# Pairing a minibinder with an exposed strand of dTDP-4-dehydrorhamnose 3,5-epimerase

The site on this bacterial dTDP-4-dehydrorhamnose 3,5-epimerase posed a mixed chemical problem. A 73-residue minibinder had to satisfy the backbone of an exposed strand, cover greasy side chains beside it, and accommodate acidic and basic groups around the rim. All structures and outcomes here were computed by a prediction model, not measured.

Target sequence: MSFNESAQKKYAVQDYKPKRAIEGLEIVQLKRFNDDGGSMTELLRLDDGMAQALKGFKALQINYSVMEPLAIKAFHLHQRQTDVWYVPPADKLLLVVADVRKGSPSEGLVQRIVLGDGNSRLVRIPPGVAHGARNLRPATPTAIIYFVDVQFSTDETCDEGRLPWDHFGAQVWEVERG

Starting binder: MSESERDAEDAREARAILARLYGADAVRMAWADDDDGILNVVVVIGDDPDDLDPTVYRVTPAELLAVFRAMAR

Computed backbone of the complex, before any changes:
């Protein structure tokens, strides 16, 4: 069957193959233990700093960050540092990650991941994967707890690289609509 | 008042609040559309190359005003 010219120019068959994930990006589902008075979630269990659930990750610094309603903070990029992010299930955050590692099997891949929003997950973000976030909530701040394997420094060992917030296109921050 | 006139008024009021909170030289604002044709304002706070991270908003003028009214006295 032939389509008219305007349709034919934009025609594409939907690809239902599973999308590749960024190499080394890891999502770990956490367990919540409930009782009559609330809940507890274990984030990391450490043995001499080594996280049992994240092979090869040594937690050397833990940060608590708050994002204001609707704010974007992006992009952060590390040469050596792995980030492990957690957003409480009562909060909601859009995480955008992009693989800028030259020669990576997933080079150029951009992923959008909603954290919190009723789920308790860790996201491991390896070095060379750019990452940024948007608080999707219009009136409520969102908490981020994140663990890193490189301690912050302002000297020549500083590993706090940056790319512009719109480096992968401003559209990565738009709310997806059907 | 038309929707475009209300958007412009909201953006002007938001700009005034932002200038008080951060100083006029630390804030950049621009108009932008998204893919759905919804008119947004892009606000960059801390547009200093020596700054750690700028904070960015890409929101409607009404959303921008609501956020920064809540921060202002």
């Amino acid at each position: 069957m032939s389509f008219n010219e305007s349709a034919q120019k934009k025609y594409a068959v939907q690809d239902y193959k599973p999308k590749r994930a960024i190499e080394g990006l890891e999502i770990v589902q956490l367990k919540r233990f409930n009782d009559d008075g609330g809940s507890m979630t274990e984030l990391l269990r450490l043995d001499d700093g080594m996280a049992q659930a994240l092979k090869g990750f040594k937690a050397l610094q833990i940060n608590y960050s708050v994002m204001e309603p609707l704010a974007i903070k992006a992009f952060h990029l590390h040469q050596r540092q792995t980030d492990v992010w957690y957003v409480p299930p009562a909060d909601k955050l859009l995480l955008v990650v992009a693989d800028v590692r030259k020669g990576s099997p997933s080079e150029g891949l951009v992923q959008r991941i909603v954290l919190g929003d009723g789920n308790s997950r860790l996201v491991r973000i390896p070095p060379g994967v750019a990452h940024g976030a948007r608080n999707l909530r219009p009136a409520t701040p969102t908490a981020i707890i994140y663990f890193v394997d490189v301690q912050f420094s302002t000297d020549e060992t500083c590993d706090e690289g940056r790319l512009p917030w719109d480096h992968f296109g401003a559209q990565v921050w738009e709310v997806e609509r059907g | 008042m038309s929707e475009s006139e209300r958007d412009a008024e909201d953006a002007r009021e938001a700009r005034a609040i932002l200038a008080r909170l951060y100083g006029a030289d630390a804030v950049r604002m621009a108009w932008a559309d998204d893919d759905d044709g919804i008119l947004n304002v892009v606000v960059v706070i801390g547009d200093d190359p020596d700054d750690l991270d700028p904070t960015v908003y890409r929101v409607t003028p009404a959303e921008l005003l609501a956020v920064f009214r809540a921060m202002a006295r």

Every replacement was in the binder, and each round was compared with the working design, the best up to that point.

## The second helix and the loops

Round 1 put methionine in place of Glu63 and isoleucine in place of Val67, both of which had rested against target Leu70. The variant scored below the starting design. Both new side chains still met that leucine, but binder Thr55 and Met71 lost their contacts, so the added hydrophobic bulk may have shifted the fit.

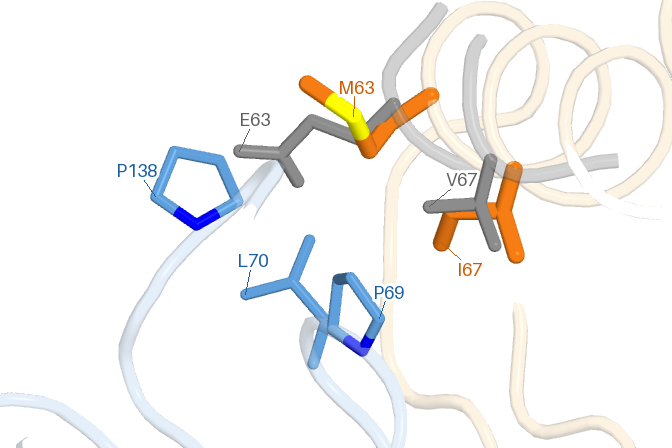
Methionine at 63 and isoleucine at 67 near target Leu70, with old side chains gray, new ones orange and target residues blue. The close-ups each come from a single predicted structure, whose polar contacts are dashed; the description keeps to bonds found in a majority of the models.

Round 2 tried arginine in place of Asp34, leucine in place of Asp53 and tryptophan in place of Glu63. The old residues had touched, respectively, target Glu174, the target's Lys73, His76 and Arg162, and target Leu70. The modelled interface deteriorated sharply, and the binder could not be placed reliably. Removing an acid from a basic patch was one plausible cause.

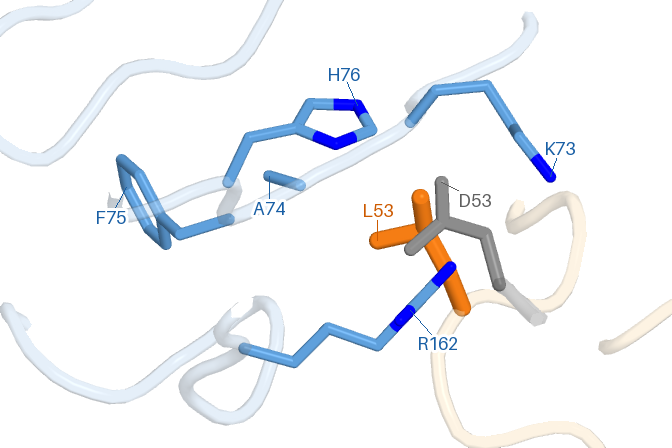
Leucine in place of Asp53, with target Lys73, His76 and Arg162.

In round 3, phenylalanine stood in place of Leu52, which had grazed target Arg162, and glutamine in place of Met71, which had lain against target Glu68. This pair ranked far worse. The predicted binding mode was too uncertain to explain why.

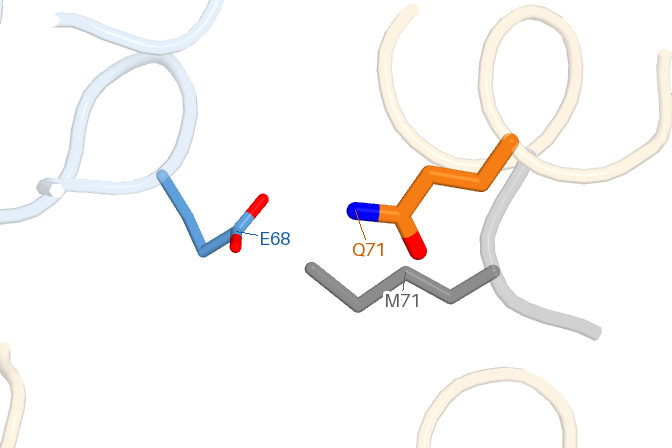
Glutamine in place of Met71, beside target Glu68.

## The pairing strand

Round 4 placed isoleucine at Pro54, which had brushed target Ile72 and Lys73, and aspartate at Arg58. That arginine had leaned on target Trp165, formed a salt bridge with target Glu174 and made a backbone hydrogen bond to target Arg134. The result was expected to be a much weaker binder. No dependable pose emerged, though an acid facing the target's glutamate would probably be repelled.

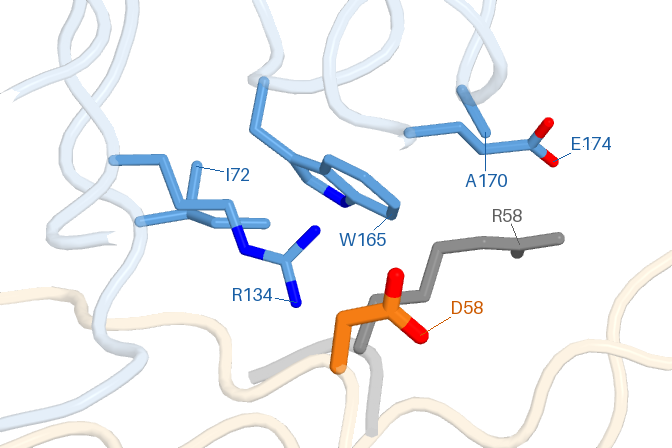
Aspartate in place of Arg58, with target Arg134, Trp165 and Glu174.

Round 5 combined tyrosine in place of Arg58, the salt-bridge partner of target Glu174, with glutamate in place of Val44, which had no lasting target contact. The modelled interface improved, and this became the working design. Tyr58 kept the backbone bond, lay against target Trp165, Ala170 and Glu174, and hydrogen-bonded to that glutamate. Binder Glu44 only skimmed the tryptophan, so the ring with its polar tip seemed the likelier contributor.

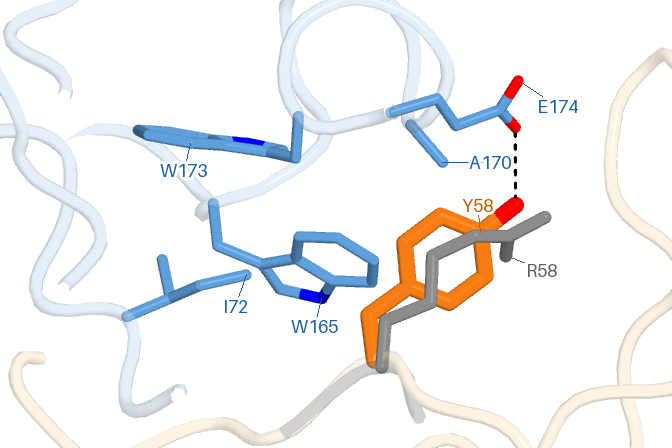
Tyrosine in place of Arg58, with target Trp165, Ala170 and Glu174.

Round 6 introduced tyrosine in place of Glu44 and methionine in place of Thr55, which had lightly touched target Trp165 and target residues 71 to 73, respectively. The variant ranked worse. Tyr44 gained packing and a hydrogen bond with the tryptophan, and Met55 met target Ala71, so the contacts did not explain the decline.

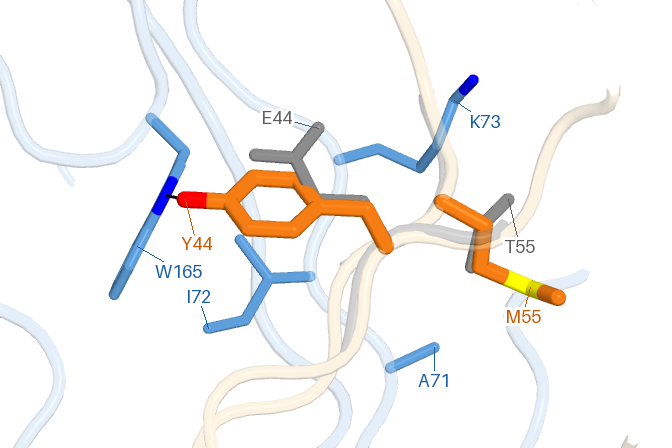
Tyrosine at 44 and methionine at 55, with target Ala71, Ile72, Lys73 and Trp165.

## The acidic rim and the tryptophan patch

Round 7 put serine in place of Asp35, whose backbone had bonded to target Glu174 while its charge sat close by, and lysine in place of Met71, the neighbour of target Glu68. These replacements were expected to enhance affinity, and both were carried forward. Ser35 kept the backbone bond and added a side-chain hydrogen bond, Lys71 formed a salt bridge, and binder Asp34 drew back from target Glu174. Better charge matching at either site could have been responsible.

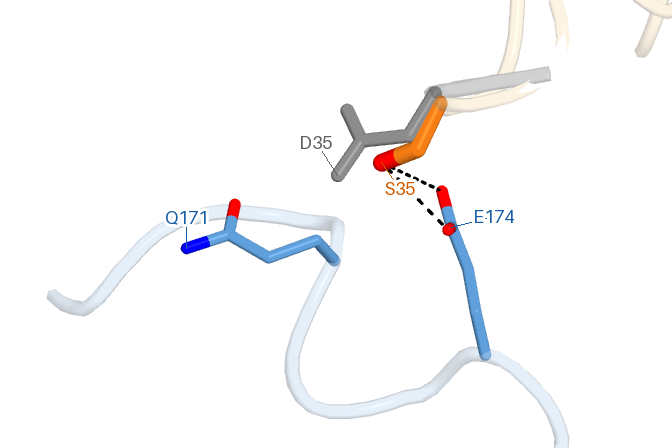
Serine in place of Asp35, with target Gln171 and Glu174.

Round 8 tried glutamate in place of both Asp34, by then scarcely touching target Glu174, and Leu52, now resting on target Arg162. It also put phenylalanine in place of Tyr58, the hydrogen-bond partner of target Glu174. The variant scored below the working design. Glu34 made no steady contact, and Glu52 bonded to the arginine through the backbone. Phe58 kept the packing but lacked the hydroxyl bond, and binder Ser35 lost its backbone bond, suggesting a looser hold on the target's glutamate.

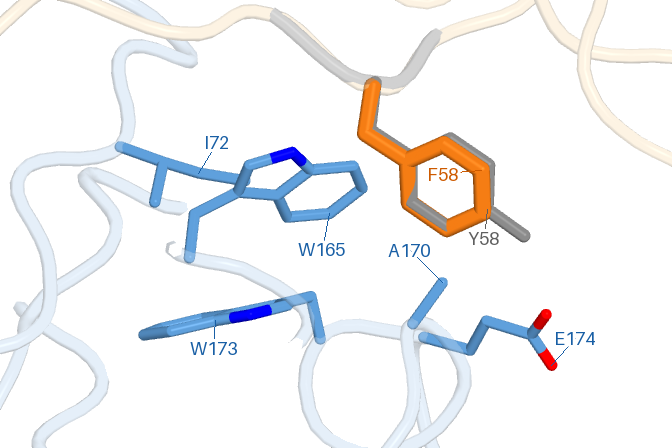
Phenylalanine in place of Tyr58, with target Trp165, Ala170 and Glu174.

Round 9 set arginine in place of Tyr58, on the tryptophan patch, and alanine in place of Val56, which had paired backbones with target Ile72 and touched both it and target Trp165. The design ranked far worse. Ala56 kept the pairing but lost side-chain contact with the isoleucine, Arg58 did not regain its salt bridge, and binder Lys71 lost its own. Thinner packing probably contributed.

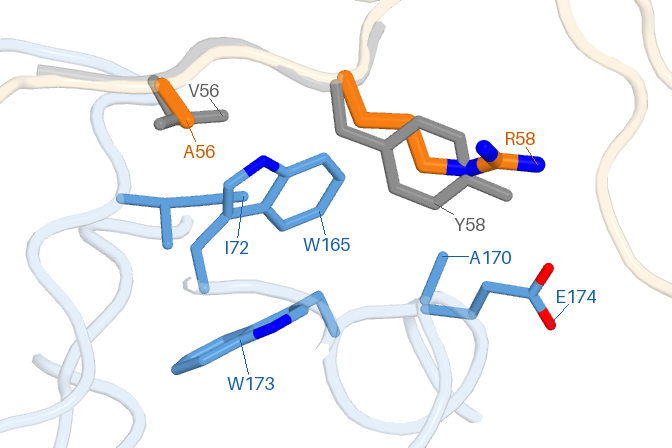
Alanine at 56 and arginine at 58, with target Ile72, Trp165 and Glu174.

In round 10, alanine went in place of Thr55, a marginal contact with the target strand, and methionine in place of Tyr58, which had spanned target Trp165, Ala170 and Glu174. Predicted affinity fell steeply. Ala55 remained marginal, while Met58 exchanged target Ala170 for Trp173 and lost the side-chain hydrogen bond. A flexible, nonpolar chain seemed a poor substitute for the phenol.

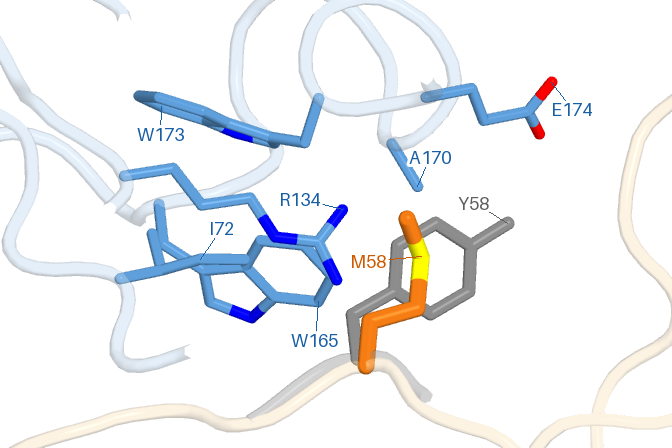
Methionine in place of Tyr58, with target Trp165, Ala170, Trp173 and Glu174.

## The scaffold, central strand and margins

Round 11 put isoleucine in place of Leu18, leucine in place of Ala19 and serine in place of Asp48, none of which had steadily touched the target. The variant was expected to be a stronger binder and became the working design. The new residues also stayed clear of the target, although binder Asp53 gained packing against target His76. Any benefit was presumably indirect, through the binder's fold.

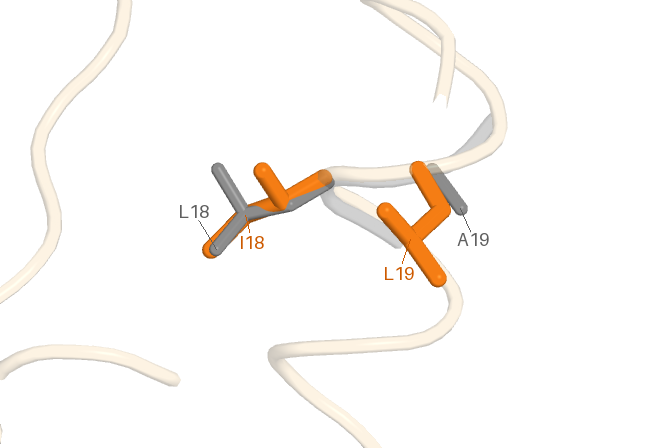
Isoleucine in place of Leu18 and leucine in place of Ala19, with no target residue near enough to draw.

Round 12 tested leucine in place of Val56, against target Ile72 and Trp165, and phenylalanine in place of Val67, against target Leu70. The modelled interface deteriorated greatly. Both kept their partners and Phe67 also reached target Pro69, but binder Asp53 lost target His76 and binder Leu52 no longer lay on target Arg162. The larger side chains may have displaced that loop.

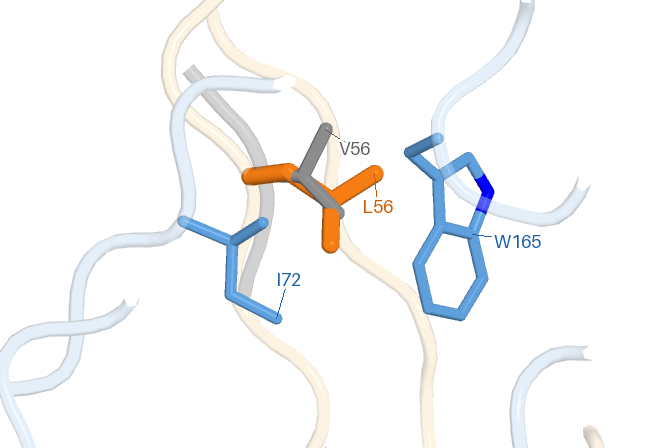
Leucine in place of Val56, with target Ile72 and Trp165.

Round 13 used leucine in place of Asn40, which had no stable target contact, and proline in place of Leu52, which had rested on target Arg162. The ranking was essentially unchanged, and neither was kept. Leu40 stayed off the target and Pro52 only grazed the arginine, while binder Glu63 regained target Leu70 and binder Asp34 approached target Glu174. The leucine contact appeared dispensable.

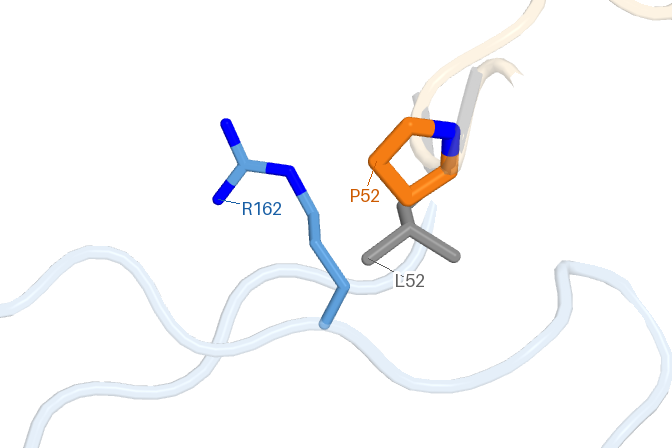
Proline in place of Leu52, beside target Arg162.

Round 14 repeated leucine in place of Asn40 and proline in place of Leu52, adding glutamate in place of Ala16, away from the target. It scored about level with the working design, which stayed. Contacts shifted as in the previous round and Glu16 found no target partner, suggesting that this replacement mattered little.

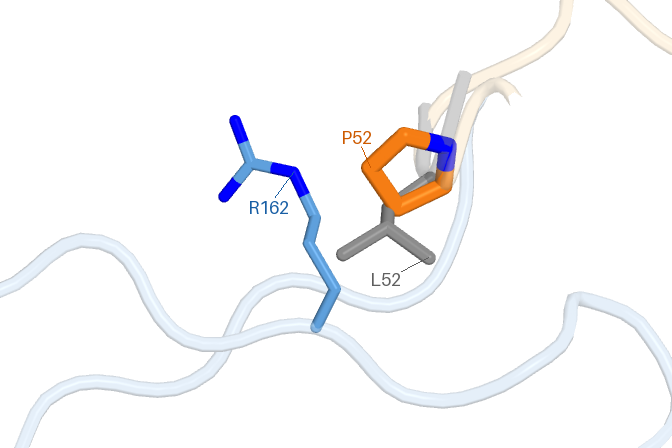
Proline in place of Leu52 in this variant, with target Arg162.

Round 15 restored aspartate in place of Ser35, which had hydrogen-bonded to target Glu174, and put tyrosine in place of Lys71, the salt-bridge partner of target Glu68. The pair was expected to reduce affinity. Binder Asp35 and Asp34 both sat near the like-charged glutamate, and Tyr71 offered only a hydrogen bond. This fitted the charge-matching explanation, again without separating the two sites.

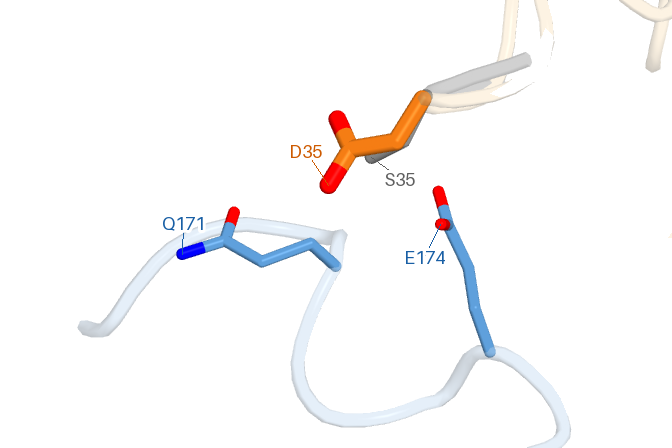
Aspartate in place of Ser35, with target Gln171 and Glu174.

## The whole interface

The best design came from round 11 and ranked far better than the start, with a confidently predicted interface. It carried Ile18, Leu19, Ser35, Glu44, Ser48, Tyr58 and Lys71.

Final binder: MSESERDAEDAREARAIILRLYGADAVRMAWADDSDGILNVVVEIGDSPDDLDPTVYYVTPAELLAVFRAKAR

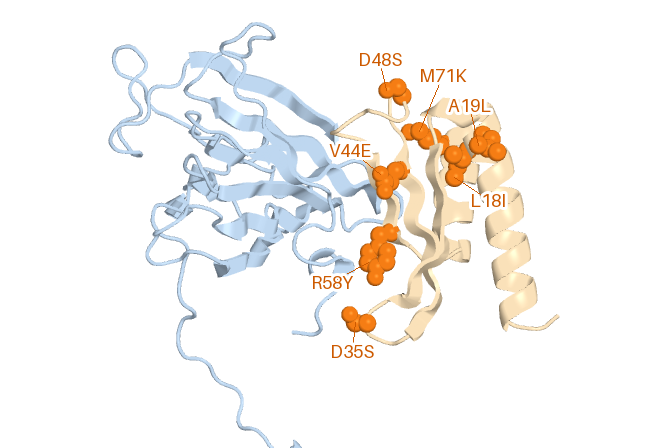
The final complex, with the target pale blue, the binder pale orange and side chains that differ from the start as orange spheres.

Because replacements always came in groups, most individual preferences remained inferences. The predictions favored a binder strand paired with target Ile72, with valine at 56 and tyrosine at 58 joining Val42 against target Trp165, and the tyrosine's hydroxyl reaching target Glu174. Binder Tyr57, Val59 and a compact Val67 covered target Leu70.

Around that core, the predictions favored a neutral hydrogen-bond donor at binder position 35 facing target Glu174, lysine at 71 facing target Glu68, and aspartate at 53 among target Lys73, His76 and Arg162. They argued against acids at binder positions 35 and 58, giving up the tyrosine, resizing Val56, and adding bulk beside target Leu70.